# Side-chain replacements in a minibinder against a Parabacteroides HPt domain

A methionine in a loop, beside a largely helical surface, is the most distinctive residue of the site examined here. It belongs to an HPt domain-containing protein from Parabacteroides, the target of an 86-residue minibinder. All structures and binding effects described here were predicted, not measured.

Target sequence: MTDKYKCQLQEAGVNLDSALNRFMGNEMLYAKFLRNFVQDESFQKLEESLKAKEIHDAFMYAHTMKGIVANLGIQSLWDILTPMAEQLRNEDPENIPDQQEILKRRYNEICNIINENQL

Starting binder: MSSEVIRRFVEAYRSGALSDREVAEELKEQMRRERRPVNEELVERFLREVRGLPVEERVTHLVELIWELWIEAAYETARELHRRRR

This is the structural model for those sequences.
Amino acid sequence: MTDKYKCQLQEAGVNLDSALNRFMGNEMLYAKFLRNFVQDESFQKLEESLKAKEIHDAFMYAHTMKGIVANLGIQSLWDILTPMAEQLRNEDPENIPDQQEILKRRYNEICNIINENQL
Amino acid sequence: MSSEVIRRFVEAYRSGALSDREVAEELKEQMRRERRPVNEELVERFLREVRGLPVEERVTHLVELIWELWIEAAYETARELHRRRR
Repeated sequence: MTDKYKCQLQEAGVNLDSALNRFMGNEMLYAKFLRNFVQDESFQKLEESLKAKEIHDAFMYAHTMKGIVANLGIQSLWDILTPMAEQLRNEDPENIPDQQEILKRRYNEICNIINENQL
Repeated sequence: MSSEVIRRFVEAYRSGALSDREVAEELKEQMRRERRPVNEELVERFLREVRGLPVEERVTHLVELIWELWIEAAYETARELHRRRR
């Protein structure tokens, strides 16, 4: 991974040191799992579930994403997904529209960084 | 699973204190202690892939297995929660 790529991820709220520690410093493997994250359908499914007001499905996808981003060290997404998943679990949607807007912006930023530094 | 736990698995495997099968079984047991489902097909693939490899390539495969198991466990846990709420 280039210094540019690492810097962009850190600026977007990725706890890179923590994530690489969990990957035993294997940057190539970490980058592979970041690429897999871009291909993962959980974000699209979460958005679809929220639009359809399927609270139980939305919880499932938010919880799945939360686990994935925790393992990848994507703190900026974890910070939004954690309260969002809790609210969906409790069927309390009061703040969900605002959280979804922030989540989408940060998700797109992270995916753009990964896609720009693929290959 | 914490970075410290992962490091201990890797050190035991790299040193030869645990064989291929022994490290795979200990990893499955660790996943169970953490109440995470285990996709055993991934474990079996690991055992096939590392056969005959140099130690550092086997260690790389172990680290990859740990993360694949965690990602798969996150998906399965979410599916279980969904099923239980029906």

Each variant was made from the best design so far, called the template, and compared with it. The starting binder could not be placed reliably on the target, so its contacts were unknown.

## I71H

The first replacement put a polar histidine in place of I71, in binder helix 4. The prediction classed it as affinity-neutral. The binding mode remained uncertain, and I71 was kept.

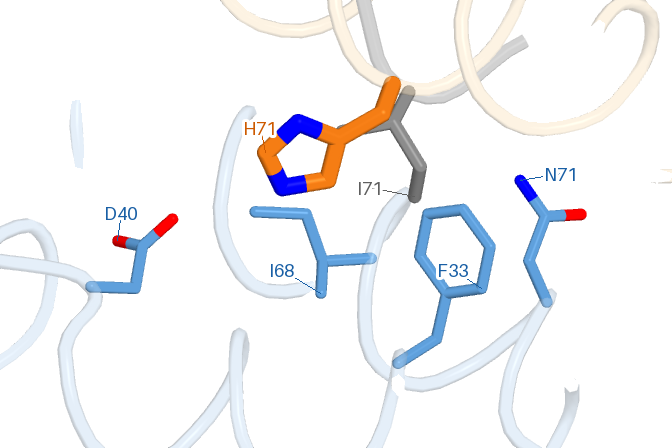
I71H, with the old side chain in gray, the new one in orange and target residues F33, D40, I68 and N71 in blue. Dashes in these pictures mark polar contacts in a single prediction; the text follows the consensus of the predictions, so the two can differ.

## E64W and Y75R

In helix 4, acidic E64 became tryptophan and aromatic Y75 became arginine. Modelled target engagement was reduced relative to the template. With no reliable structure, the loss could not be assigned to either replacement.

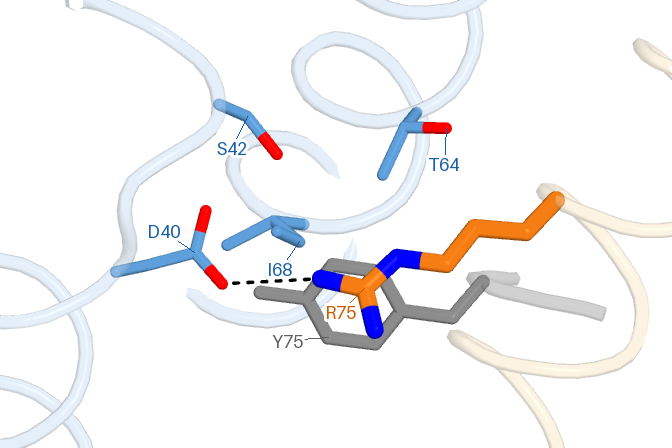
Y75R with target residues D40, S42, T64 and I68.

## V63F

V63F enlarged a hydrophobic side chain in helix 4. For predicted binding, it was inconsequential. The binder still had no dependable placement, and V63 stayed.

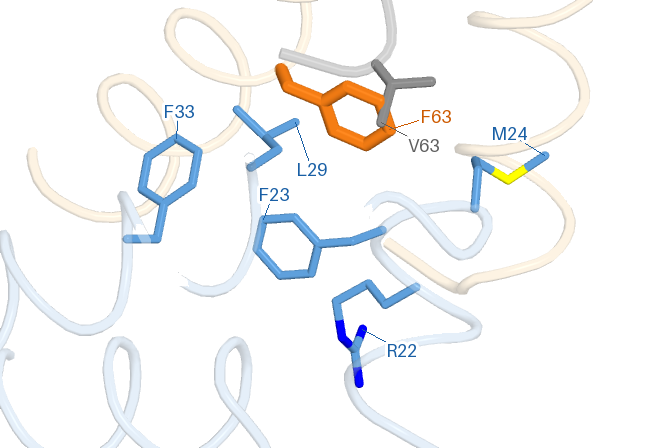
V63F with target residues R22, F23, M24, L29 and F33.

## E64D

E64D shortened the binder's glutamate by one methylene while preserving its charge. The variant's predicted grip on the target loosened. The modelled complex was too uncertain to show why.

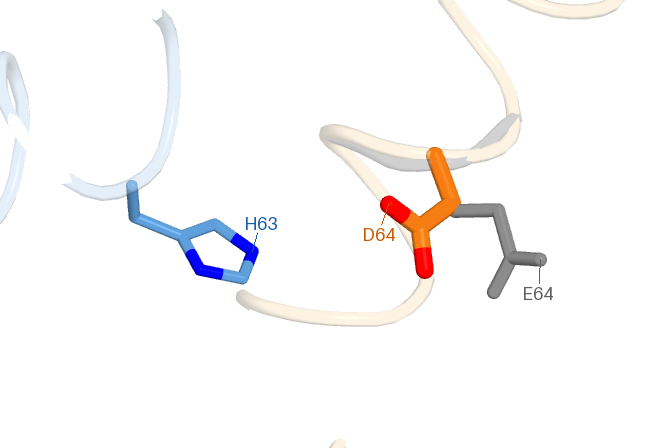
E64D near target H63, with the old binder superimposed on the new pose.

## R7K and R85D

R7K conserved a positive charge in helix 1, while R85D reversed one at the end of helix 4. Together they were predicted to be a probably neutral change. No trustworthy interface emerged, and neither was kept.

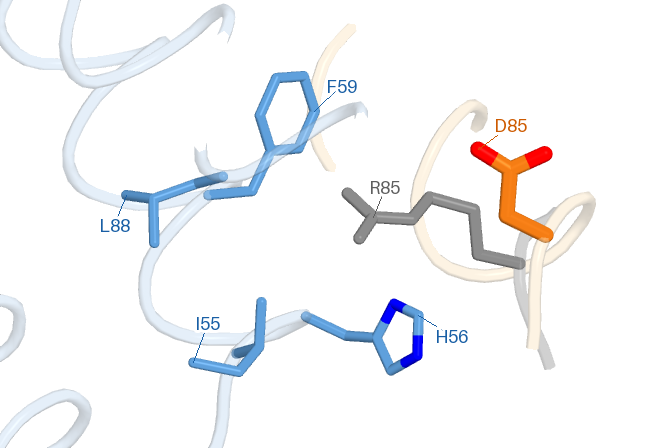
R85D with target residues I55, H56, F59 and L88.

## Y75L

Y75L exchanged the binder's tyrosine for a smaller, aliphatic side chain. Weaker binding was computed. Again there were no reliable contacts to explain the result.

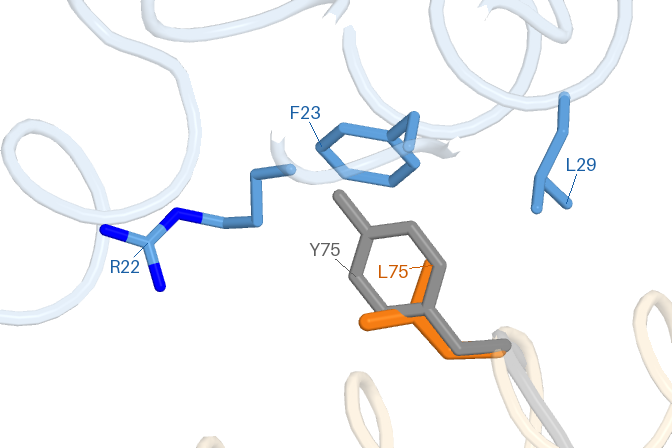
Y75L near target R22, F23 and L29, with the old binder superimposed on the new pose.

## S3A and Y75R

This variant paired Y75R with S3A, which removed a hydroxyl near the start of helix 1. The pair was classed as affinity-enhancing in the prediction and became the template.

The binder now had a defined position. Its A3 lay against target N21 and R22, while R75 formed a salt bridge with target D40 and touched T64. Alanine favors helices, and a charge pair could help fix the position of helix 4, so either replacement may have contributed. Y75R had fared worse alongside E64W, which suggests that the accompanying replacement mattered.

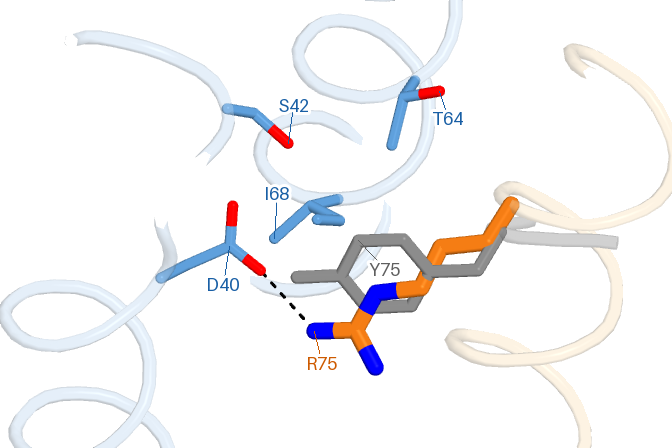
Y75R with target residues D40, S42, T64 and I68.

## R85M

Binder R85, which had no persistent contact with the target, was replaced by methionine. For predicted binding, this was beneficial, and M85 was carried forward.

The methionine settled against target H56, F59 and R89. A flexible, uncharged side chain probably suited these rings better, and it avoided bringing a second positive charge near R89.

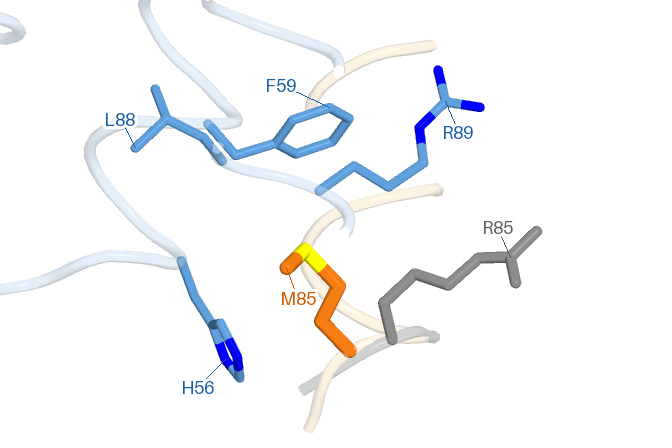
R85M with target residues H56, F59, L88 and R89.

## I71V

In the template, binder I71 rested on target F33 and I68, and I71V trimmed it by one carbon. The modelled grip loosened, so isoleucine stayed.

V71 reached I68 but not F33, and binder W67 lost its hydrogen bond to the backbone of target R22. The extra carbon apparently helped seat this stretch of helix. The earlier neutral result for I71H had come from a binder without a defined interface, where there may have been little packing to lose.

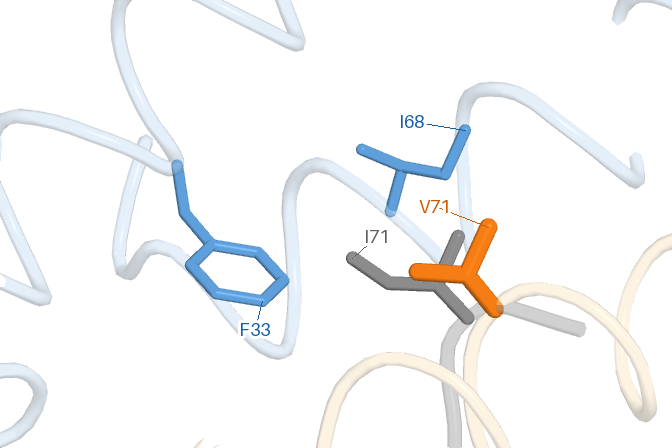
I71V with target residues F33 and I68.

## I71V and L81I

Here I71V was combined with L81I, at a helix 4 leucine that touched target F59 and H63. The prediction marked the variant as probably a worse binder, and it was set aside.

The losses seen with I71V recurred, and I81 no longer reached H63. Because I71V was unfavorable alone, the separate cost of L81I remained unclear.

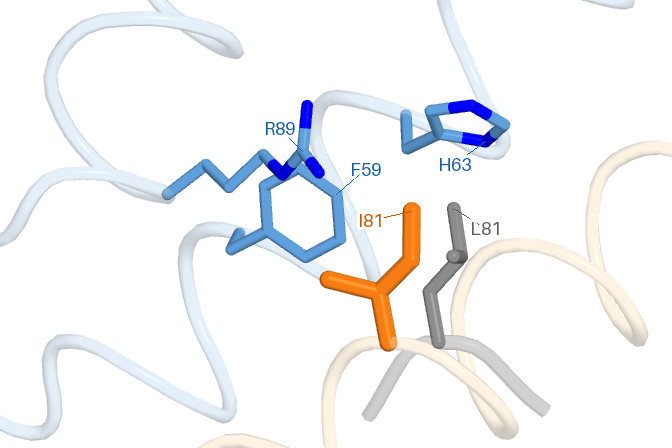
L81I with target residues F59, H63 and R89.

## R75D

R75D reversed the charge of the binder residue that paired with target D40 and leaned on T64. Much weaker binding was computed.

The binder no longer had a reliable placement. Aspartate would both remove the salt bridge and face D40 with a like charge, which supports reading R75 as an anchor in this template.

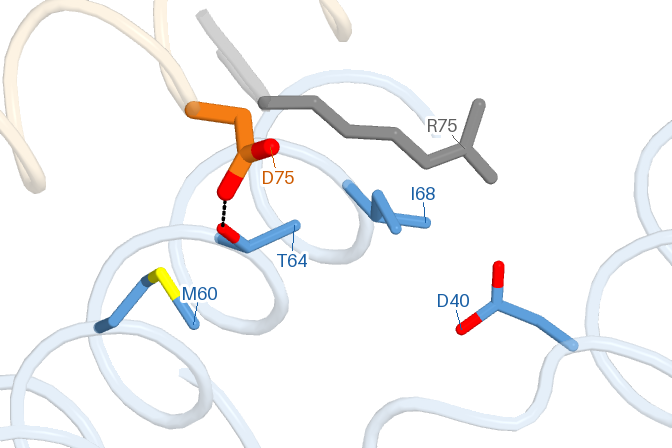
R75D with target residues D40, M60, T64 and I68.

## W70M

Binder W70, in helix 4, lay against target N71 and was replaced by the slimmer methionine. The prediction classed this as strongly affinity-enhancing, and the variant became the template.

M70 still touched target N71 and added a hydrogen bond to it through its own backbone. Elsewhere, binder V63 gained contact with target M24, the loop methionine, and binder I71 with target N71. The bulky indole had probably held the helix away from the surface, so a smaller side chain let its neighbors fit more closely.

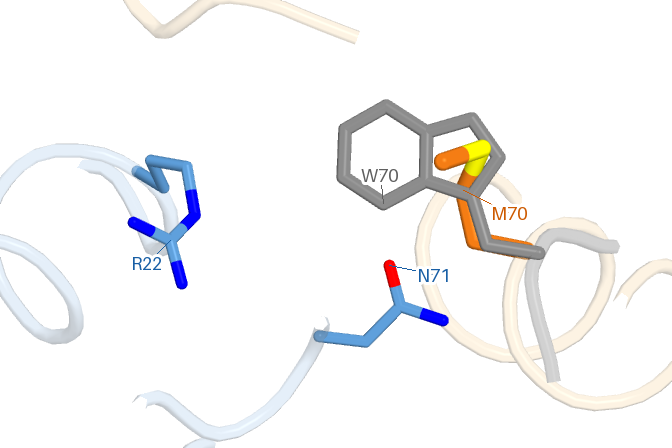
W70M with target residues R22 and N71.

## A78G

Binder A78, in helix 4, sat against target M60, H63 and T64, and A78G removed its methyl group. Predicted engagement was comparable to that of the template, which was retained.

G78 only grazed those residues, while binder R75 gained contact with T64 relative to the current template. That adjustment may have offset the lost packing.

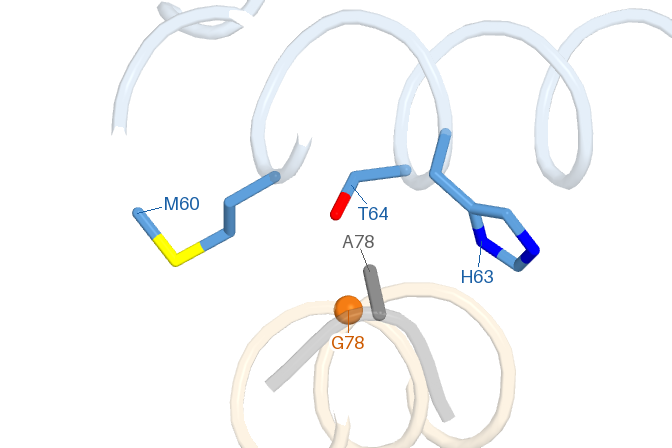
A78G with target residues M60, H63 and T64.

## L81F

L81F placed an aromatic ring where the binder's leucine met target F59 and H63. For modelled binding, this was very harmful.

F81 kept F59 but lost H63. Although binder R75 picked up T64, V10 lost target M24, and M70 lost both its packing and its hydrogen bond with target N71. Such distant losses suggest that the ring fitted poorly and shifted the whole binder.

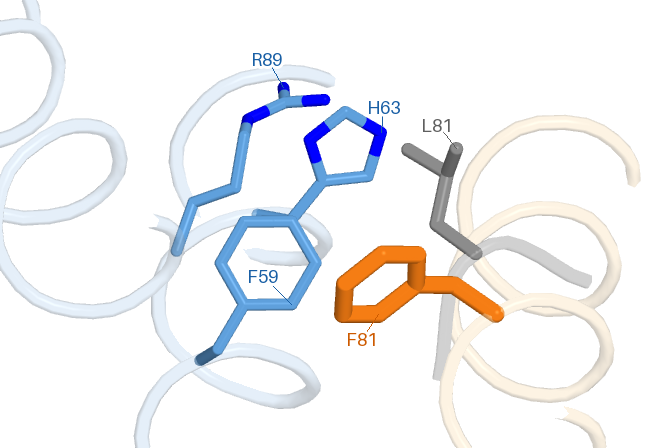
L81F with target residues F59, H63 and R89.

## W67H

Binder W67, in helix 4, hydrogen-bonded to the backbone of target R22 and contacted R22, F23, F33 and N71. With histidine in its place, the predicted grip neither tightened nor loosened, and W67 stayed.

H67 preserved those interactions, plausibly because it also offers a flat ring with an NH donor, and added a hydrogen bond to N71. Binder M1 and I6 gained contacts with target R22, but M70 lost its backbone hydrogen bond to N71. The gains and losses seemed to balance.

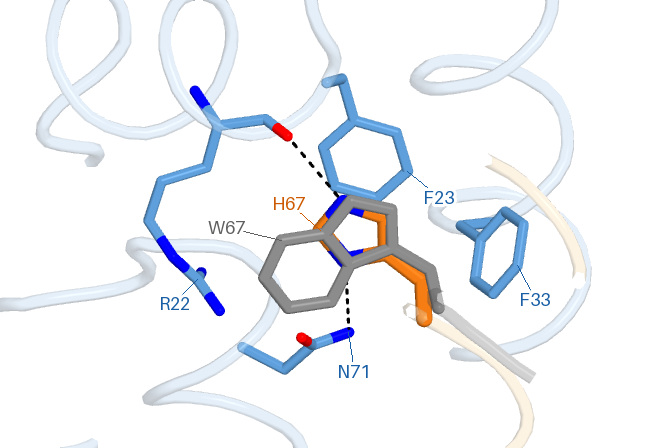
W67H with target residues R22, F23, F33 and N71.

## H82N

Binder H82, in helix 4, lay against target H56 and M60 and hydrogen-bonded to D57. Replacing it with asparagine gave what was predicted to be probably a worse binder.

N82 retained the packing but not the hydrogen bond. Asparagine can donate hydrogen bonds too, but it likely lacked the reach to meet D57.

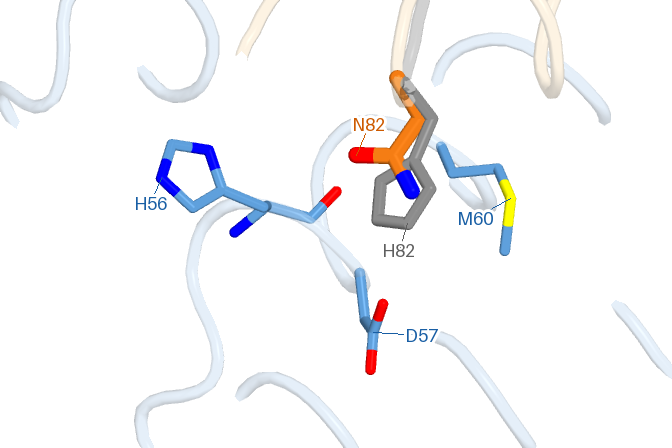
H82N with target residues H56, D57 and M60.

## I6K

Binder I6, in helix 1, rested on target M24, and I6K introduced a charge there. Far weaker binding was computed, and the template was unchanged.

The variant could not be positioned with confidence. Lysine was probably a poor partner for the nonpolar methionine, and nearby target R22 may have repelled it.

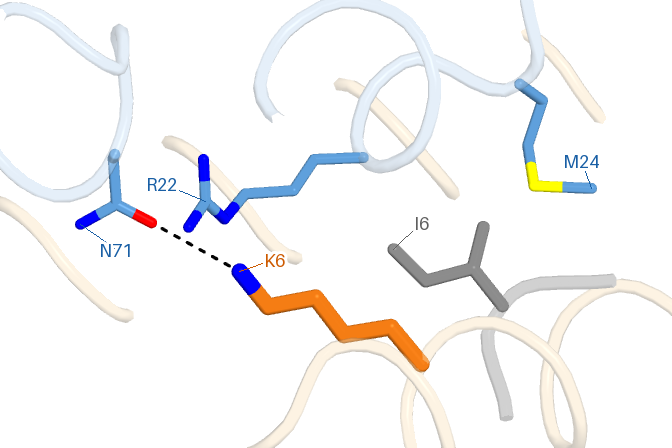
I6K with target residues R22, M24 and N71.

## S3A, W70M, Y75R and R85M together

The best design carried these four replacements. It had a confidently modelled interface and was predicted to bind far better than the starting binder.

Final sequence: MSAEVIRRFVEAYRSGALSDREVAEELKEQMRRERRPVNEELVERFLREVRGLPVEERVTHLVELIWELMIEAARETARELHRRMR

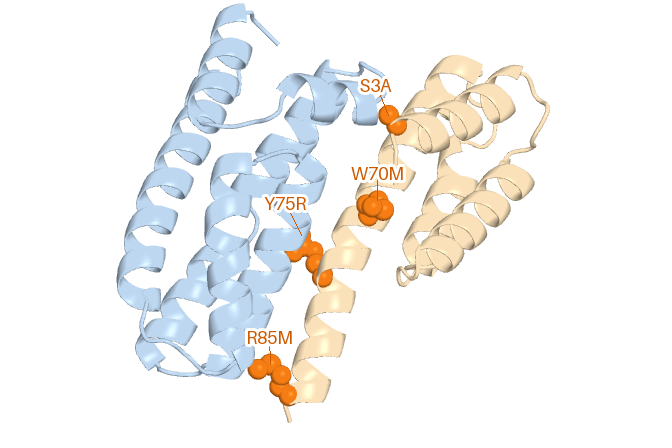
The final complex, with the target in pale blue, the binder in pale orange and side chains that differ from the start as orange spheres.

## What this target wants from a binder

The predictions favor a long helix laid across the site, with a second helix helping to cover target M24. Binder I6, V10 and V63 give that methionine nonpolar neighbors, while small A3 fits beside target N21 and R22.

In the middle of the interface, they favor a hydrogen-bonding ring at binder position 67, either tryptophan or histidine, with methionine at 70 and an isoleucine at 71 that reaches target F33. Charge pairs flank this core, joining binder E64 to target K32 and binder R75 to target D40. Farther along, the preferred binder residues are alanine or glycine at 78, leucine at 81, histidine at 82 to reach target D57, and methionine at 85 against target H56 and F59.

The predictions argue against lysine at binder position 6, an acid at 75, bulky aromatics at 70 or 81, and shorter side chains at 71 or 82.